A binder for a helical surface that mixes oily side chains with charged ones has two chemical jobs to reconcile. It must cover the hydrophobic groups, yet any charge that it shields from water needs a new partner. The surface here belonged to an antirepressor protein C-terminal domain-containing protein from Runella, and the binder was a helical miniprotein of 78 residues.

Target sequence: MKIKLKELLKDSYSMKETAELLGFKNRAMMFSFLRRYNIINGSLPAREFLIMEYFDVQNYKIRNRKGECFKAVPLIRVTQAGVKFIEDLHHLLTKDQYAPHFTQK

Starting binder: VDDEIEELINLFSKSSSKKARRLARFLKSFKNQAEEREEAIKEAREKDGGRKTERIQIFEEAFDSMFTIMLKIAKKIL

Folding the sequences together gives this model.
Amino acid sequence: MKIKLKELLKDSYSMKETAELLGFKNRAMMFSFLRRYNIINGSLPAREFLIMEYFDVQNYKIRNRKGECFKAVPLIRVTQAGVKFIEDLHHLLTKDQYAPHFTQK
Amino acid sequence: VDDEIEELINLFSKSSSKKARRLARFLKSFKNQAEEREEAIKEAREKDGGRKTERIQIFEEAFDSMFTIMLKIAKKIL
Repeated sequence: MKIKLKELLKDSYSMKETAELLGFKNRAMMFSFLRRYNIINGSLPAREFLIMEYFDVQNYKIRNRKGECFKAVPLIRVTQAGVKFIEDLHHLLTKDQYAPHFTQK
Repeated sequence: VDDEIEELINLFSKSSSKKARRLARFLKSFKNQAEEREEAIKEAREKDGGRKTERIQIFEEAFDSMFTIMLKIAKKIL
């Protein structure tokens, strides 16, 4: 299976990085914002946003001393499209109260 | 189909409300971006076997569901 997802893989960001890029105070504030508007359900992005690849979920495996995986923790990655979407939504809903606009990196 | 979404975008774009007009621009941009993204995903996956009807329905349902979420946001603004 040869799928070119280079835009998604090369330009993905952690939730923390995305929050910093977009001017949220921290990751928790961005989580609360996305939950309020049903972009995230609980601790995971809504299924439709995953299917359309605005987010990608990676499982971080926690291993015991034998190298055996005993737990997996889901980590949310934000694709380039996801960052643009969150930025646009945040701007739409908070324009008059928006922190200085992020224009770099 | 997308005709209802386009009618709402058009209605909001003609509103005297500045928030409604901003919402219209947001919805139009999101619709165009999502359509381009759906096309790109479909093209990438057609190389796997050519039988993508089941997967196409999944993307169409996801697309519609995202706009349902956007419409709920629109109701909170208006």

Nothing was measured: all structures and outcomes here were computed by a predictive model.

The binder met the target with its second helix (including positions 22 to 41) and its third (including 58 to 77). Each variant carried two substitutions and was compared with the best design so far, the working design. Substituted positions are always the binder's, and the residues they touch are the target's.

The first variant had arginine in place of Phe26 and serine in place of Ala62, and predicted binding was sharply reduced. Phe26, on the second helix, had lain against Phe85, Asp88, Leu89 and Leu92, and Ala62, on the third, against Glu48 and Ile51. The model could not place the variant reliably, plausibly because a charge suited Phe26's mostly oily surroundings poorly.

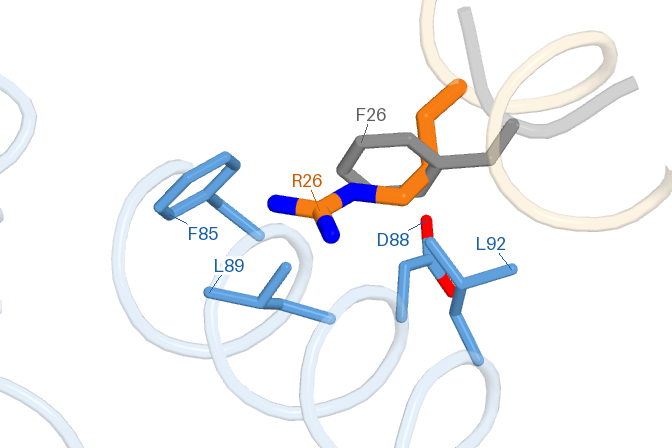
Arginine in place of Phe26, overlaid on the earlier pose near Phe85, Asp88, Leu89 and Leu92, with the old side chain gray, the new one orange and target residues blue. Dashes in these pictures mark polar contacts in a single prediction; a bond that most other predictions lack is treated as absent in the text.

Glutamate in place of Ile58 and lysine in place of Ser65, both on the third helix, were predicted to stabilize the complex. Position 58 still touched Ile51, while Lys65 rested against Glu48 without serine's hydrogen bond. A positive charge near that acid may have helped, although no salt bridge appeared. This became the working design.

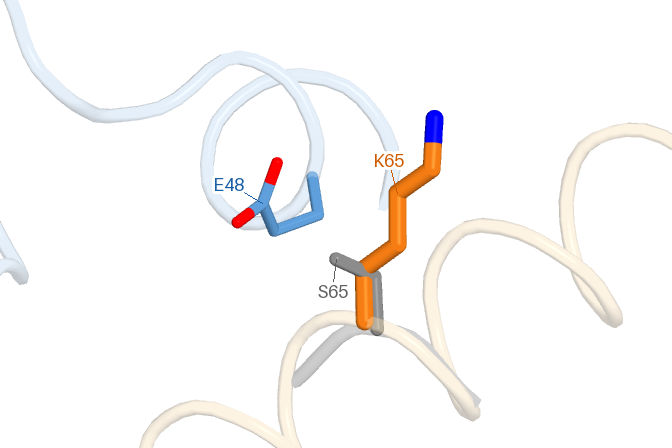
Lysine in place of Ser65, with the target's Glu48.

With methionine in place of Glu58 and leucine in place of Met66, the binder was less likely to bind, by the model. Met58 kept the Ile51 contact. Met66 had reached Glu48, Phe49, Met52 and Tyr54 from the middle of the third helix, but the shorter, branched leucine missed Tyr54, perhaps fitting less well than a flexible chain.

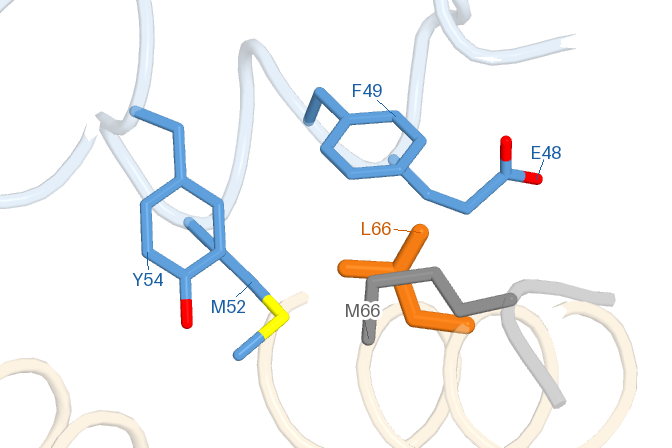
Leucine in place of Met66, with the target's Glu48, Phe49, Met52 and Tyr54.

Aspartate in place of Glu38 and glutamate in place of Ile69 were predicted to be strongly deleterious. Asp38, on the second helix, lost its hold on Met52. On the third, Ile69 had nestled against Asn38, Glu48 and Phe49, whereas Glu69 brought a negative charge close to Glu48, probably adding repulsion to the loss of packing.

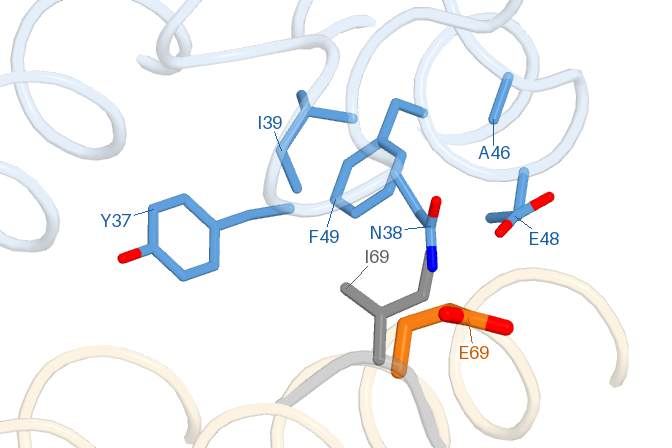
Glutamate in place of Ile69, with target residues including Asn38, Glu48 and Phe49.

Next came lysine in place of Ser29 and phenylalanine in place of Met70, and predicted binding was improved. Ser29 had lacked a steady partner, but lysine reached from the second helix to form a salt bridge with Asp88, despite the nearby positive charge of the target's Lys84. Phe70 kept methionine's contact with Phe85, now between aromatic side chains. Either change could have accounted for the gain, and both were carried forward.

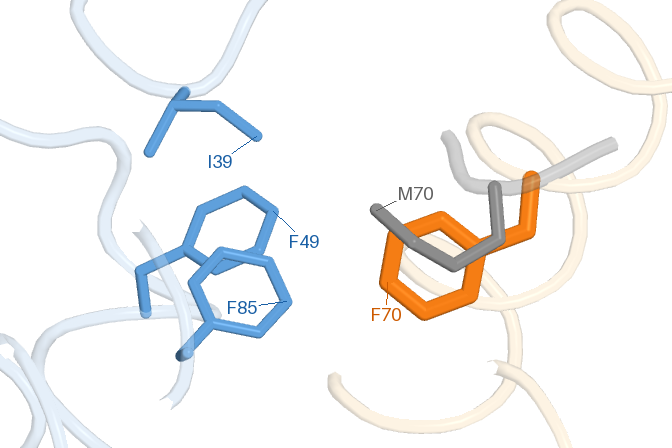
Phenylalanine in place of Met70, with the target's Ile39, Phe49 and Phe85.

Tyrosine in place of Gln33, along with phenylalanine in place of Ile69, was expected to enhance affinity. Gln33, on the second helix, had touched and hydrogen-bonded to Tyr54. Tyrosine spread across Met52, Tyr54 and Ala81 and hydrogen-bonded to the backbone of Met52 and Glu53. Meanwhile, position 69 went from touching Asn38 and Phe49 to engaging the hydrophobic cluster of Ile39, Phe49, Phe85 and Leu89. Both rings seemed to fill space that smaller side chains had left open, and both joined the working design.

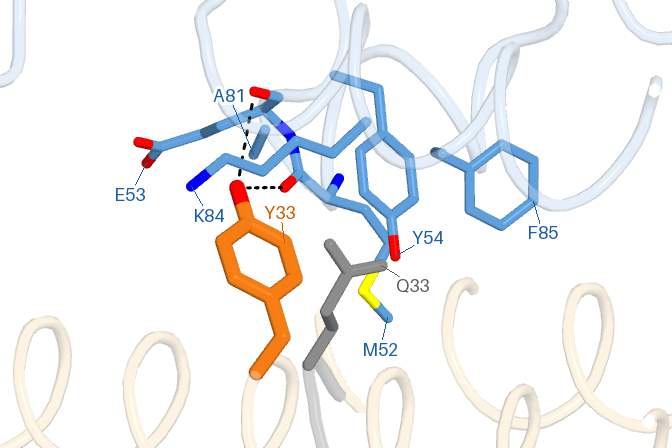
Tyrosine in place of Gln33, with target residues including Met52, Glu53, Tyr54 and Ala81.

Aspartate in place of Glu58 and arginine in place of Phe69 were predicted to destabilize the complex severely. Glu58 had by now settled against Arg47 in a salt bridge, and aspartate kept the bridge without the packing. Arg69 paired with Glu48 and hydrogen-bonded to the backbone of Asn38, but gave up Ile39, Phe85 and Leu89. The new polar bonds apparently could not repay the lost hydrophobic contact.

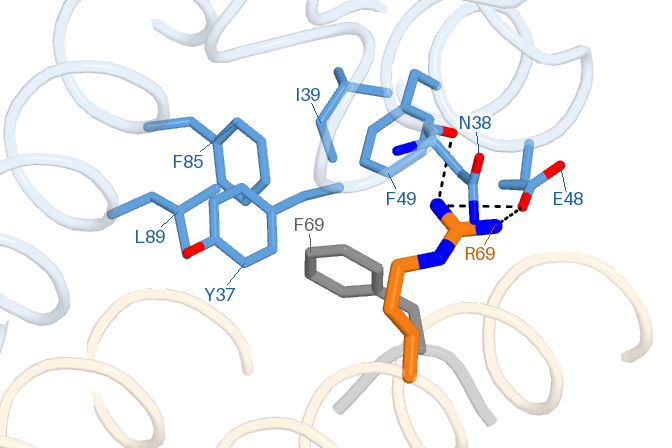
Arginine in place of Phe69, with target residues including Asn38, Ile39, Glu48, Phe85 and Leu89.

A variant with serine in place of Ala62 and glutamate in place of Lys65 was far less likely to bind, by the model, which found no dependable arrangement for it. Both original residues had touched Glu48, so an acid at 65 may have been repelled, though serine's share of the loss remained unknown.

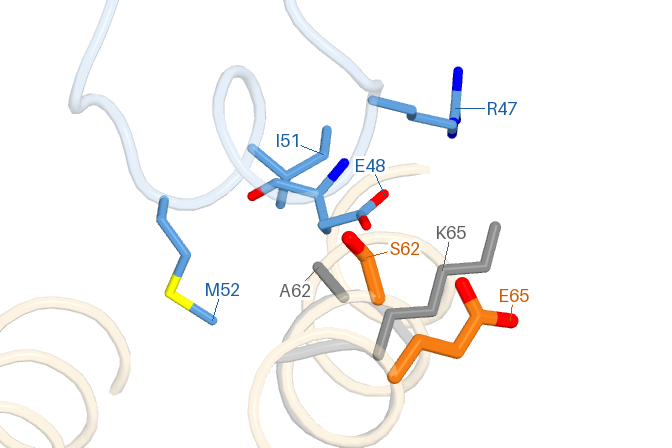
Serine in place of Ala62 and glutamate in place of Lys65, overlaid on the earlier pose near Arg47, Glu48, Ile51 and Met52.

For tyrosine in place of Arg37 and methionine in place of Phe70, predicted binding fell steeply, and the binder's placement became uncertain. Arg37 had formed a salt bridge from the second helix to Glu53, which a neutral tyrosine could not reproduce. Methionine also removed the ring beside Phe85, although earlier designs had docked with Met70.

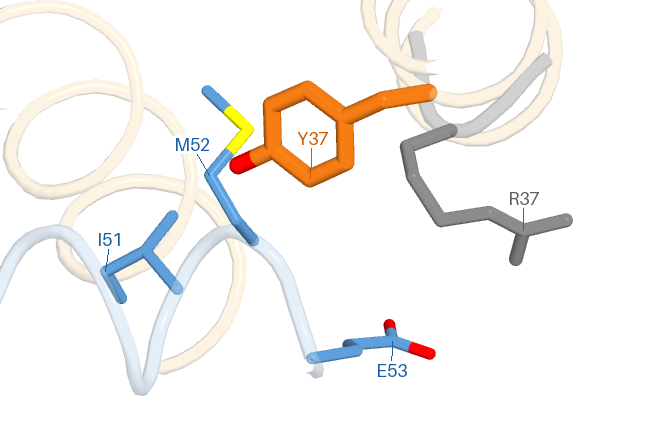
Tyrosine in place of Arg37, overlaid on the earlier pose near Ile51, Met52 and Glu53.

Leucine in place of Lys19 and tyrosine in place of Phe26 were expected to reduce affinity greatly. Position 19, on the second helix, only grazed the target in either form. Tyr26 kept phenylalanine's partners, added Leu92 and hydrogen-bonded to the backbone of Phe85, while the binder's Phe70 lost Phe85. The hydroxyl may have disturbed neighboring packing, but the contacts did not explain so large a drop.

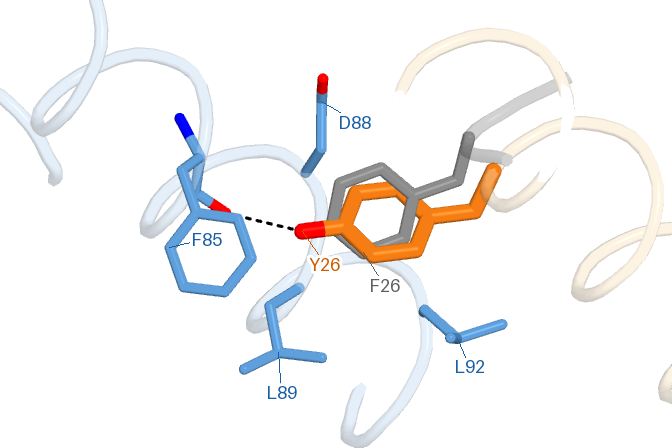
Tyrosine in place of Phe26, with the target's Phe85, Asp88, Leu89 and Leu92.

Threonine in place of Tyr33, combined with histidine in place of Arg37, was predicted to be highly deleterious. The short threonine only brushed Tyr54, losing the ring's broad packing and backbone hydrogen bonds. His37 touched and hydrogen-bonded to Met52 and Glu53, but the salt bridge was gone. Reach at 33 and charge at 37 may both have mattered.

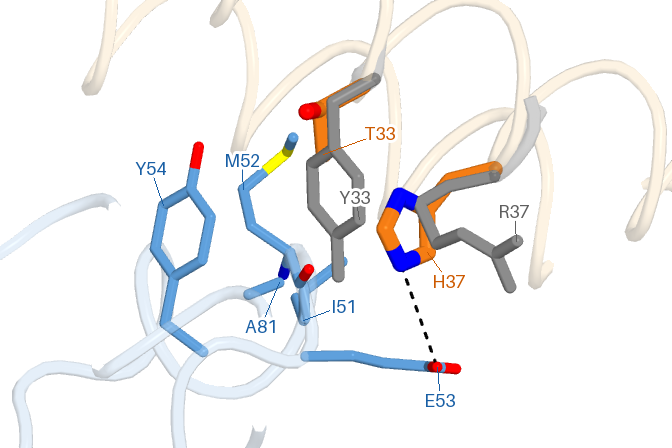
Threonine in place of Tyr33 and histidine in place of Arg37, with target residues including Met52, Glu53, Tyr54 and Ala81.

With aspartate in place of Ala62 and leucine in place of Ile77, predicted binding was much reduced, and no trustworthy pose emerged. Ile77 had touched Leu92 from the end of the third helix, and leucine was a modest change. Aspartate seemed the likelier cause, putting an acid where a methyl group had met Glu48 and Ile51.

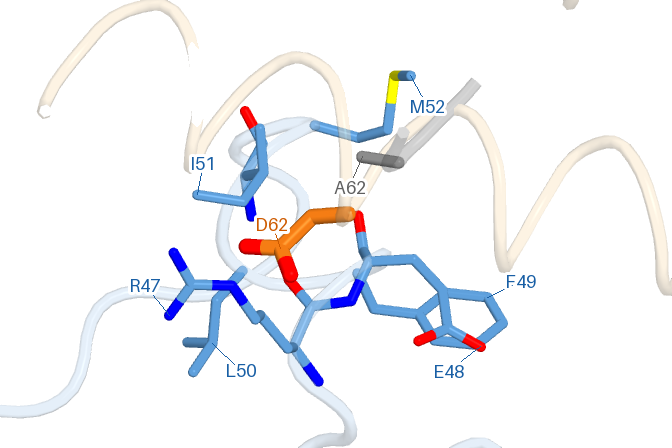
Aspartate in place of Ala62, overlaid on the earlier pose near target residues including Glu48 and Ile51.

Tryptophan in place of Phe70 and valine in place of Ile73 were predicted to destabilize the complex markedly. Trp70 added Leu92 to its Phe85 contact, but the binder's Phe26 lost Phe85 and Leu89, suggesting that the larger ring crowded it. Further along the third helix, Val73 kept Leu89 and Leu93 but no longer reached the target's Tyr37.

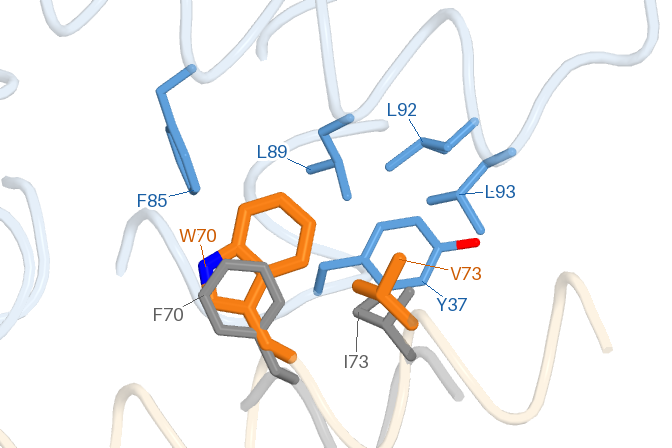
Tryptophan in place of Phe70 and valine in place of Ile73, with the target's Tyr37, Phe85, Leu89, Leu92 and Leu93.

Asparagine in place of Ala62 and leucine in place of Phe70 left the binder much less likely to bind, by the model. Asn62 added Arg47 to alanine's contacts but formed no hydrogen bond to the target, perhaps leaving its amide unsatisfied. Leu70 made no steady contact where phenylalanine had reached Phe85.

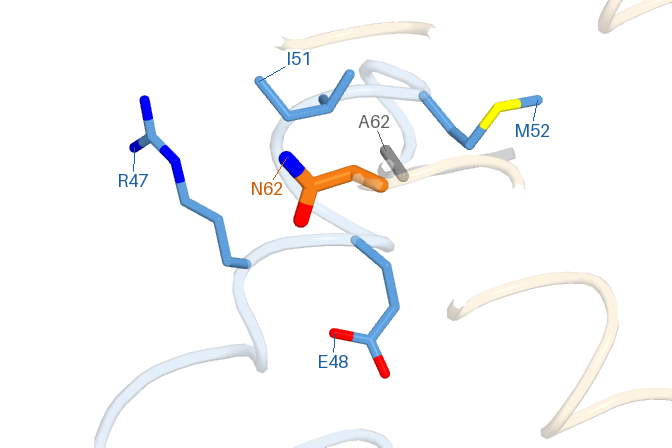
Asparagine in place of Ala62, with the target's Arg47, Glu48, Ile51 and Met52.

Lysine in place of Arg37 and glutamate in place of Phe70 were expected to reduce affinity drastically, and the model could not settle on a complex. Lysine preserved the charge that had paired with Glu53, so the more probable culprit was an acid replacing the ring against Phe85.

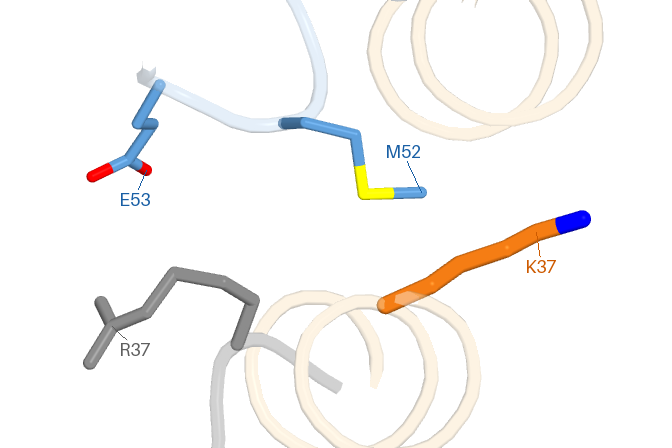
Lysine in place of Arg37, overlaid on the earlier pose near Met52 and Glu53.

Valine in place of Phe30, together with lysine in place of Ala62, was predicted to be very deleterious, again without a reliable pose. The smaller valine may have fallen short of Met52, which Phe30 had touched from the second helix. Lysine might have complemented Glu48, but its bulk perhaps did not fit alanine's space beside Ile51.

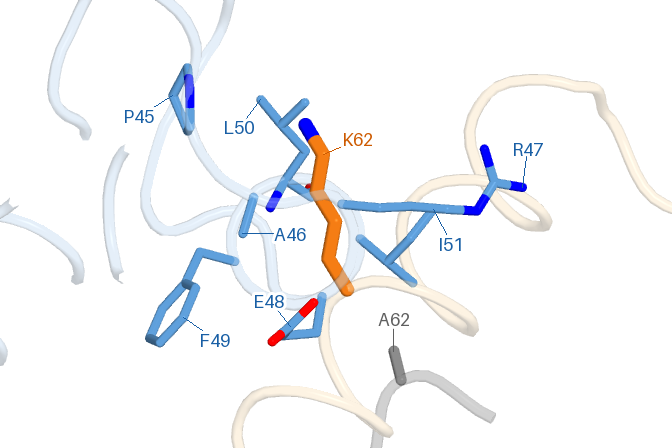
Lysine in place of Ala62, overlaid on the earlier pose near target residues including Arg47, Glu48 and Ile51.

The best design overall was therefore the sixth variant, carrying Lys29, Tyr33, Glu58, Lys65, Phe69 and Phe70. Its predicted binding was far better than the starting binder's, and its interface was modelled with confidence.

Final binder: VDDEIEELINLFSKSSSKKARRLARFLKKFKNYAEEREEAIKEAREKDGGRKTERIQEFEEAFDKMFTFFLKIAKKIL

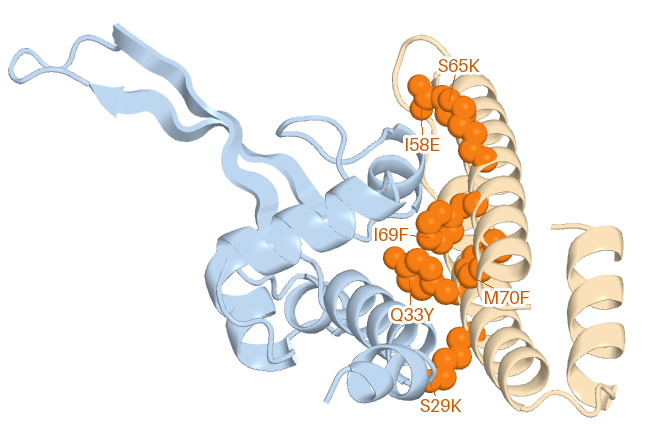
The final complex, with the target pale blue, the binder pale orange and side chains that differ from the start shown as orange spheres.

Because substitutions came in pairs, single-position preferences remained inferences. The predictions favored a hydrophobic core, with phenylalanines at binder positions 26, 69 and 70 gathered around the target's Phe85, supported by Met66 and Ile73. They also favored Phe30 against the target's Met52, and a tyrosine at 33 that could both pack and hydrogen-bond to the neighboring backbone. Around this core they favored complementary charges, with the binder's Arg22, Lys29, Arg37, Glu58 and Lys65 facing the target's Asp96, Asp88, Glu53, Arg47 and Glu48, respectively. Position 62 fared best as a small alanine. The changes to avoid, by the model, were charges in the core, acids near the target's Glu48, larger or polar residues at 62, and replacements for the core rings, even ones that added contacts.